The binder covers a patch of strands and loops on an arrestin-like N-terminal domain-containing protein from an Armatimonadota bacterium. The strands offer mostly hydrophobic side chains, while the loops mix aromatic rings, charges and exposed backbone. All structures and changes in binding described here come from calculation, not measurement.

Target sequence: MFSSLFRSDKADIFVSFTTGTPDVARREIPRFVPGETVSGFVEITPSENITYKRLFVRIKWRTEGKGDTDEVVWYTVQEAEGALSAGFVKTVPFTAVLPGEPWSYAGRYINIVWGVDVEIDVAWAVNPRHFAPFILAPAWTMPASPVKSIER

The starting design, a 64-residue minibinder: MSEEAQELVNDGVFVALNLIKYFGNEKKKEKIKEFFYKPMEELDFSEEDKEEIEKVFEELEKLL

Predicted structure:
Amino acid sequence: MFSSLFRSDKADIFVSFTTGTPDVARREIPRFVPGETVSGFVEITPSENITYKRLFVRIKWRTEGKGDTDEVVWYTVQEAEGALSAGFVKTVPFTAVLPGEPWSYAGRYINIVWGVDVEIDVAWAVNPRHFAPFILAPAWTMPASPVKSIER
Amino acid sequence: MSEEAQELVNDGVFVALNLIKYFGNEKKKEKIKEFFYKPMEELDFSEEDKEEIEKVFEELEKLL
């Protein structure tokens, strides 16, 4: 099981993956092969009462680094308007079959990054948000090269 | 072409081809240009390297 935590003044967002294998270079993140199912759950622990318009758990990829950021949402779990009670955990499961492409890519200047993106859409405030990365790549590829992953 | 310029070309081509595969429209051609030109504006490539990077982008654009 792989986990990623984001803490903010309004909420802690914890993402746990129940599928995937450790990436060779970065064992703290899960690796998936094309066509594999990514599954897990999000746990949100608010520190105050929160009323939200929508709660999103998105599986997506994006470009990052030099150039503009572009993203593609592959899968969405969405919950309608609701509320989070201070101190009570909200759990949102996710499961999706991953596509054949694009593969995660660690370039010198531009990356392709896959992940689970959690967003709590609130009125009149900055949305609490967390992105938990994972790797999508064929089993025969090397993970992101340690040389390319270590910026000089 | 310097090693730095070659790495930008490698990154830009890989990423652009993946964006086009998903979207495949004229708006994405404009965004692909940014993966080549924005780094040239922000980084210190030689004029020779810039010309070579531009040639790769122009060849890629013909394939789209």

The binder's first helix runs along the target loop from Glu101 to Tyr109 and over target Trp61, Ile110 and Ile112. Its second helix faces the target stretch from Thr63 to Asp70. Every substitution is in the binder, and each trial builds on, and is compared with, the best design so far.

Trial 1 is Asp11Leu/Asn18Ser/Leu19Phe. Asp11 hydrogen-bonds to target Tyr105 and to the backbone of target Arg108, Tyr109 and Ile110. Asn18 rests on target Pro102, and Leu19 on target Trp61. Predicted binding is greatly reduced, and no reliable complex emerges. A leucine side chain cannot accept hydrogen bonds, so losing the aspartate is a plausible cause, though the other substitutions may contribute.

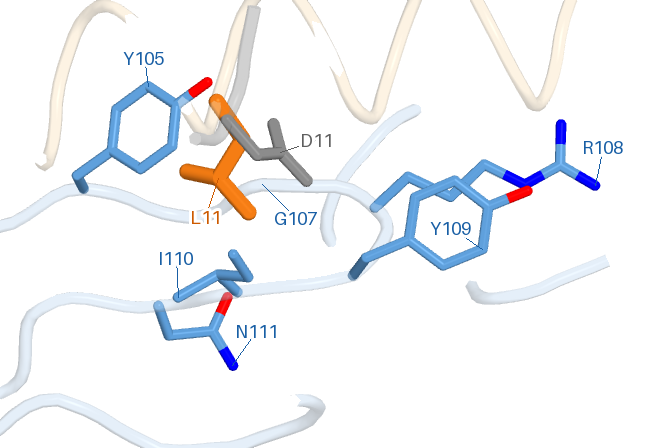
Asp11Leu, laid onto the earlier design's pose near target Tyr105 and Arg108 to Ile110, with the old side chain gray, the new one orange and target residues blue. Here and below, any dashes link polar atoms that lie close in one sampled model; the text follows the consensus of the predictions, so the two can differ.

Trial 2, Glu4Met/Leu43Arg, replaces a glutamate that grazes target Arg108 and Tyr109, and a loop leucine lying against target Lys66 and Tyr109. Predicted affinity falls. Met4 makes a backbone hydrogen bond with Tyr109, while Arg43 leaves the leucine's partners for a salt bridge with target Glu151. Binder residues 11, 15 and 18 each lose a contact, suggesting that the new interactions come at the expense of the first helix's fit.

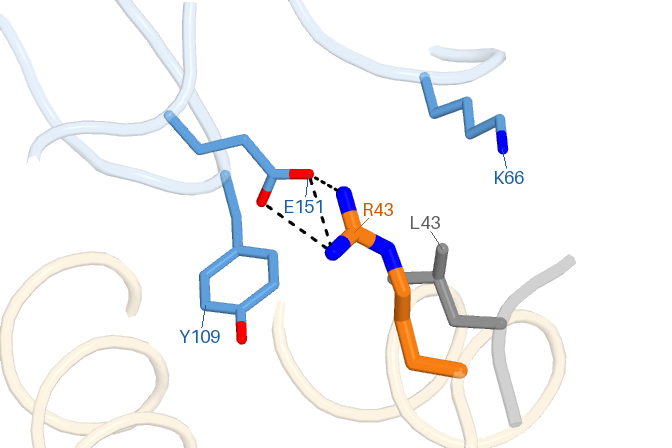
Leu43Arg with target Lys66, Tyr109 and Glu151.

In trial 3, Asn18Thr/Leu43Asp alters the residue on target Pro102 and the one on target Lys66 and Tyr109. The pair is disfavored by the calculation, which cannot place the binder with confidence. Aspartate is a poor substitute for leucine against an aromatic ring, and branched threonine suits helices poorly, so either might be responsible.

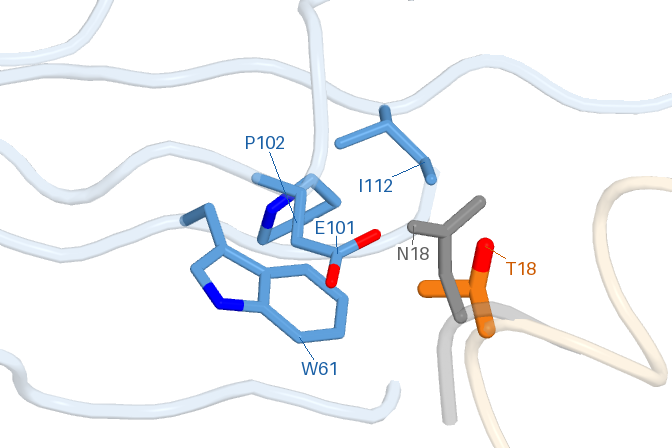
Asn18Thr near target Trp61, Pro102 and Ile112.

Trial 4 makes Glu4Arg/Phe45Tyr. Both original residues only brush target Tyr109, and Glu4 also lies near target Arg108. Binding is predicted to diminish sharply, with no dependable binding mode. Repulsion between two arginines is conceivable, but such marginal contacts do not explain so large an effect.

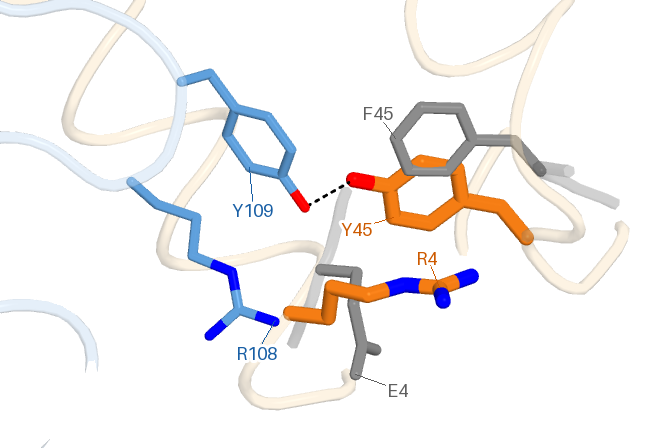
Glu4Arg/Phe45Tyr beside target Arg108 and Tyr109.

Trial 5 is Asn10Tyr/Tyr22Lys/Lys31Ile. Asn10 hardly reaches target Tyr105. Tyr22 contacts target Trp61, Val72, Glu101 and Pro102, and Lys31 forms a salt bridge with target Asp70. The combination is predicted to be very damaging and leaves the binder's position uncertain. It removes an ion pair and brings a charge to a largely nonpolar patch, either of which could be costly.

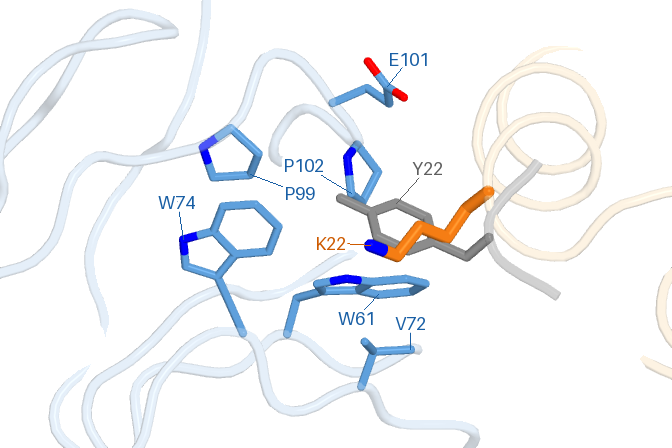
Tyr22Lys among target Trp61, Val72, Glu101 and Pro102.

In trial 6, Glu7Lys/Phe23Arg changes a glutamate that leans on target Arg108 and Tyr109, and a phenylalanine with no consistent target contact. Predicted affinity falls steeply, and the modelled complex is unreliable. Lys7 would set a positive charge beside Arg108, which may be unfavorable, although the effect of Arg23 cannot be separated out.

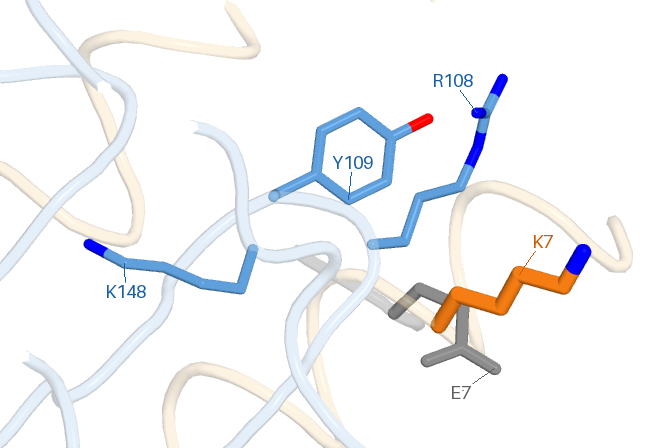
Glu7Lys near target Arg108, Tyr109 and Lys148.

Trial 7 combines Asp11Leu/Phe23Tyr/Phe35Tyr. Asp11 holds its hydrogen bonds to the target loop, Phe23 has no stable partner, and Phe35 sits on target Thr63 and Ile110. The calculation strongly disfavors this variant and finds no convincing placement. Sharing Asp11Leu with trial 1 adds to the suspicion that the aspartate matters, and means we learn little about either tyrosine.

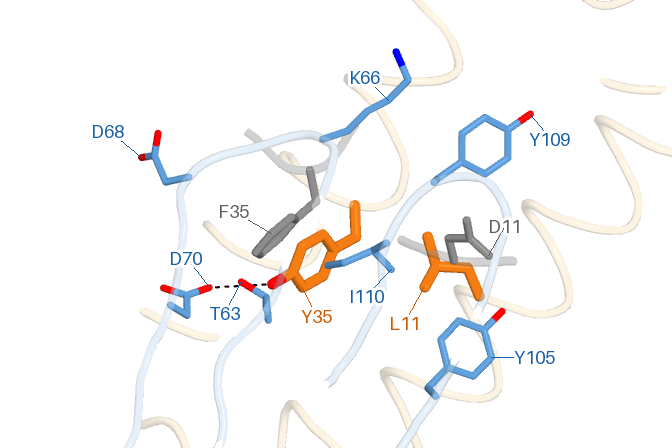
Asp11Leu and Phe35Tyr with target Thr63, Asp70, Tyr105 and Ile110.

Trial 8 is Tyr22Asn/Phe23Pro/Glu42Ser. Tyr22 spans the patch from target Trp61 to Pro102, Phe23 makes no lasting contact, and Glu42 skims target Lys66. Predicted binding is much reduced, without a trustworthy complex to inspect. Proline lacks the backbone NH used in helical hydrogen bonds and may distort the first helix, while asparagine offers little nonpolar surface.

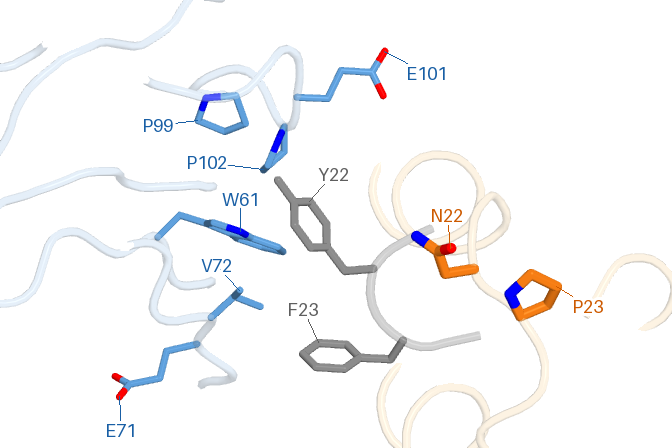
Tyr22Asn/Phe23Pro, laid onto the earlier design's pose near target Trp61, Val72 and Pro102.

In trial 9, Asn18Gln/Lys31Asp lengthens the amide that touches target Pro102 and reverses the charge paired with target Asp70. Predicted binding is greatly improved, making this the best design so far. Gln18 keeps Pro102, reaches target Trp103 and Ile112, and hydrogen-bonds to the Trp103 backbone. Binder Phe23 now meets target Trp61, and binder Glu4 pairs with target Arg108. Since Asp31 has no regular contact, glutamine's extra methylene is the likelier source of the gain, and the lost salt bridge appears dispensable.

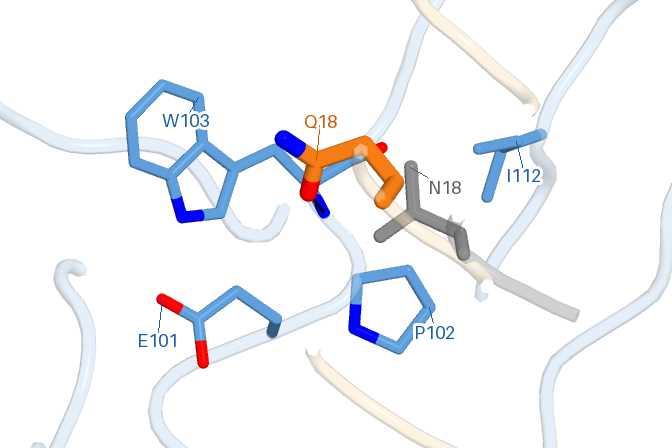
Asn18Gln with target Pro102, Trp103 and Ile112.

Trial 10, Asp31Lys/Glu34Lys/Phe35Tyr, concerns the second helix. Asp31 has no settled partner, Glu34 just reaches target Gly67, and Phe35 lies on target Thr63 and Ile110. Predicted affinity rises, and all three are carried forward with Gln18. Lys31 restores the salt bridge to target Asp70, and Lys34 settles against target Asp68. Tyr35 retains the ring's contacts and adds hydrogen bonds to Thr63 and Asp70. Two lysines and a hydroxyl plausibly complement this acidic loop, though their shares are unknown. Tyr35 also appeared in trial 7, where its companions probably caused the loss.

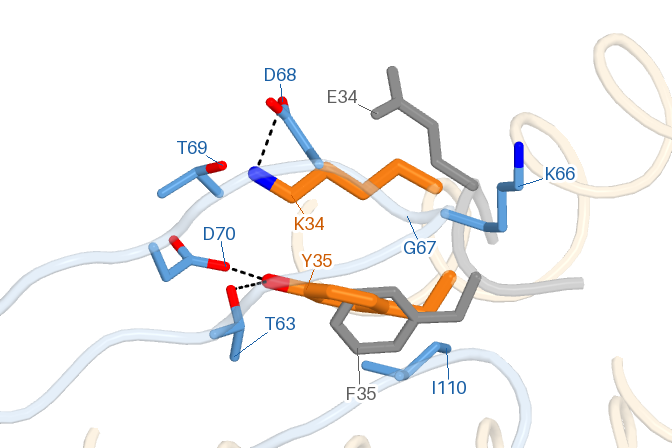
Phe35Tyr and Glu34Lys facing target Thr63, Asp68, Asp70 and Ile110.

Trial 11 is Val15Gln/Gln18Asn. Val15 nestles against target Tyr105, Ile110 and Ile112, while Gln18 contacts target Pro102, Trp103 and Ile112. The pair is predicted to diminish binding greatly. Asn18 retains only Pro102 and loses the backbone hydrogen bond, consistent with the reading of trial 9. Gln15 gives up Tyr105 and puts a polar amide against two isoleucines, probably a further cost.

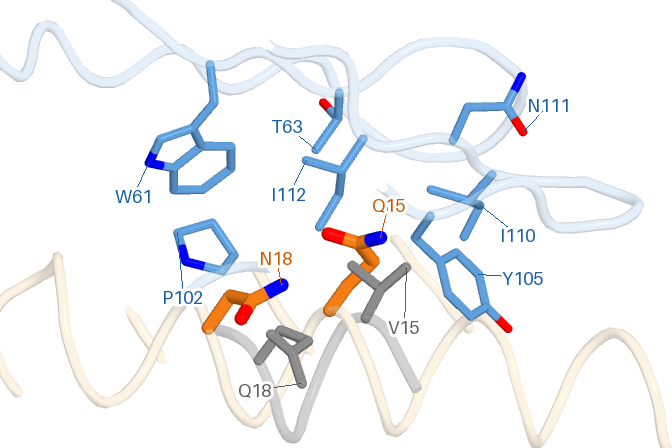
Gln18Asn and Val15Gln with target Pro102, Tyr105, Ile110 and Ile112.

In trial 12, Phe14Trp/Lys38Tyr replaces the ring lying on target Trp103 and Tyr105, and the lysine touching target Gly67. Predicted binding is essentially unchanged, so the trial 10 design stays. Trp14 has the same partners as phenylalanine, and Tyr38 shifts to target Asp68. Small gains and losses elsewhere may cancel, and the added bulk seems to buy nothing.

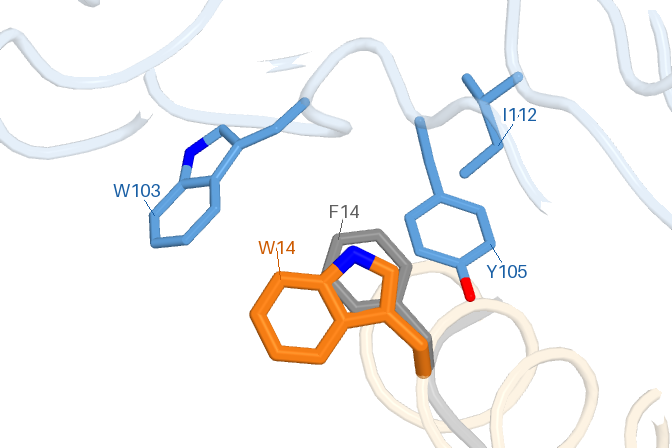
Phe14Trp near target Trp103, Tyr105 and Ile112.

Trial 13 makes Phe14Trp/Val15Tyr/Leu43Tyr. Phe14 rests on target Trp103 and Tyr105, Val15 on target Tyr105, Ile110 and Ile112, and Leu43 on target Lys66 and Tyr109. Predicted affinity drops a long way. Tyr15 reaches toward target Thr63 and the Asp68 backbone, and Tyr43 hydrogen-bonds to Lys66. Meanwhile, Trp14 and binder Gln18 both lose Trp103, and binder Leu19 loses target Trp61. Since Trp14 was tolerated in trial 12, crowding by Tyr15 is a reasonable suspect, though Tyr43 is not cleared.

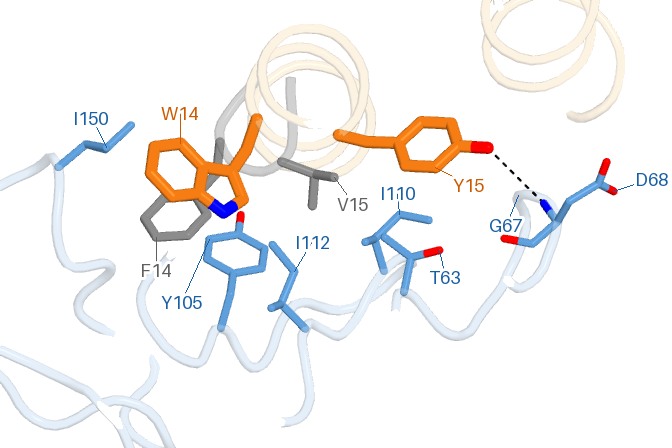
Val15Tyr and Phe14Trp with target Thr63, Asp68, Tyr105, Ile110 and Ile112.

Trial 14 is Asp11Glu/Lys21Leu/Phe23Leu. Asp11 bonds to target Tyr105 and the loop backbone, Lys21 touches target Glu101, and Phe23 now covers target Trp61 and Val72. The set is predicted to be highly damaging. Glu11 keeps the same hydrogen-bond partners, but Leu21 loses Glu101 and Leu23 keeps only Val72. The longer acid may fit less comfortably, or the two leucines may account for the decline; the contacts cannot decide this.

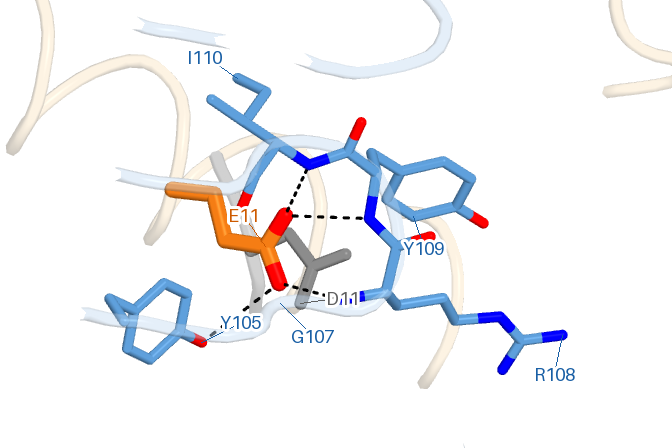
Asp11Glu with target Tyr105 and Gly107 to Ile110.

In trial 15, Val15Leu/Tyr35His alters the valine on target Tyr105, Ile110 and Ile112, and the tyrosine bonded to target Thr63 and Asp70. Predicted binding is reduced. Leu15 keeps both isoleucines but loses Tyr105. His35 bonds to Asp70 and the target Asp68 backbone, but no longer to Thr63. Leucine may be too large for its site, histidine too short for its own, or both.

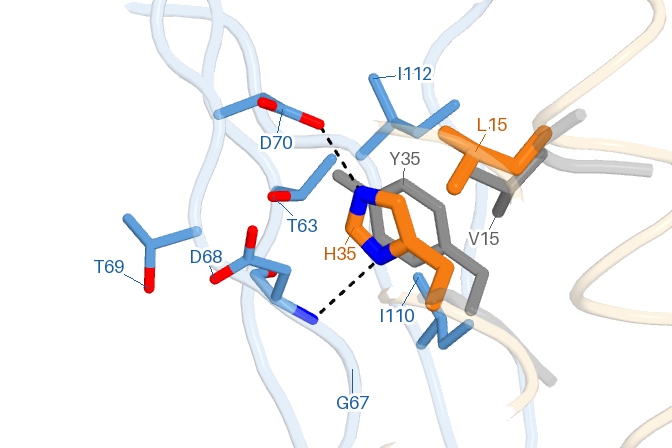
Tyr35His and Val15Leu with target Thr63, Asp68, Asp70, Ile110 and Ile112.

Trial 16 is Glu3Lys/Tyr22Val. Glu3 makes no persistent target contact, whereas Tyr22 touches target Trp61, Val72, Trp74, Glu101 and Pro102. The pair is favored by the calculation and is kept. Lys3 remains off the interface, and Val22 touches only Glu101 and Pro102. Binder Leu19 gains Pro102, and both it and binder Phe23 gain target Asp70. A smaller nonpolar residue may let its neighbors settle closer, although a longer-range effect of Lys3 is possible. Broad contact by a side chain evidently does not make it essential.

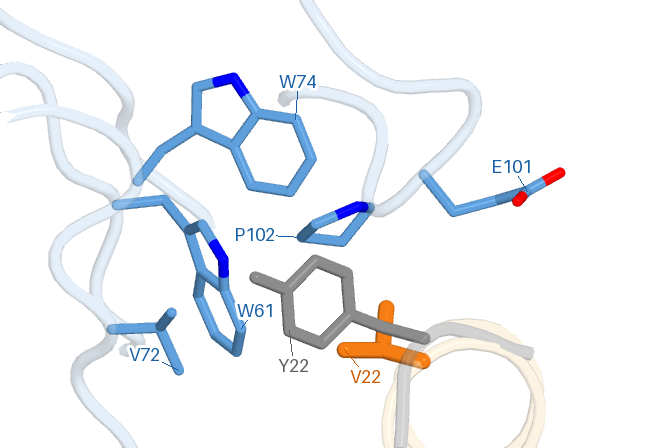
Tyr22Val near target Trp61, Val72, Trp74, Glu101 and Pro102.

The best design overall is that of trial 16, carrying Glu3Lys/Asn18Gln/Tyr22Val/Glu34Lys/Phe35Tyr. Its interface is confidently modelled, and its predicted binding is greatly improved over the start.

Its sequence: MSKEAQELVNDGVFVALQLIKVFGNEKKKEKIKKYFYKPMEELDFSEEDKEEIEKVFEELEKLL

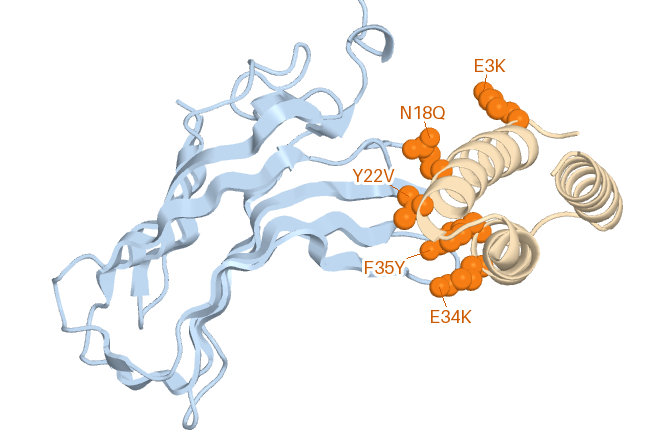
The final complex, with the target pale blue, the binder pale orange and side chains that differ from the start as orange spheres.

What does this target want from a binder? Bearing in mind that substitutions always came in groups, the predictions favor a first helix with two polar anchors: Asp11, bonding to target Tyr105 and the loop backbone, and Gln18, long enough to reach the target Trp103 backbone. Between them they favor compact, nonpolar Val15 against target Ile110 and Ile112, and an aromatic ring at binder position 14. Binder Leu19 and Phe23 cover target Trp61, and a small hydrophobic residue suffices at position 22.

On the second helix, the predictions favor lysines at 31 and 34 facing target Asp68 and Asp70, and Tyr35, which both packs and hydrogen-bonds. Just beyond it, they favor keeping Leu43 on target Lys66 and Tyr109. Disfavored variants suggest avoiding replacement of Asp11, larger or polar residues at 15, shorter ones at 18, lysine or asparagine at 22, proline in the first helix, and positive charge at binder positions 4 and 7, beside target Arg108.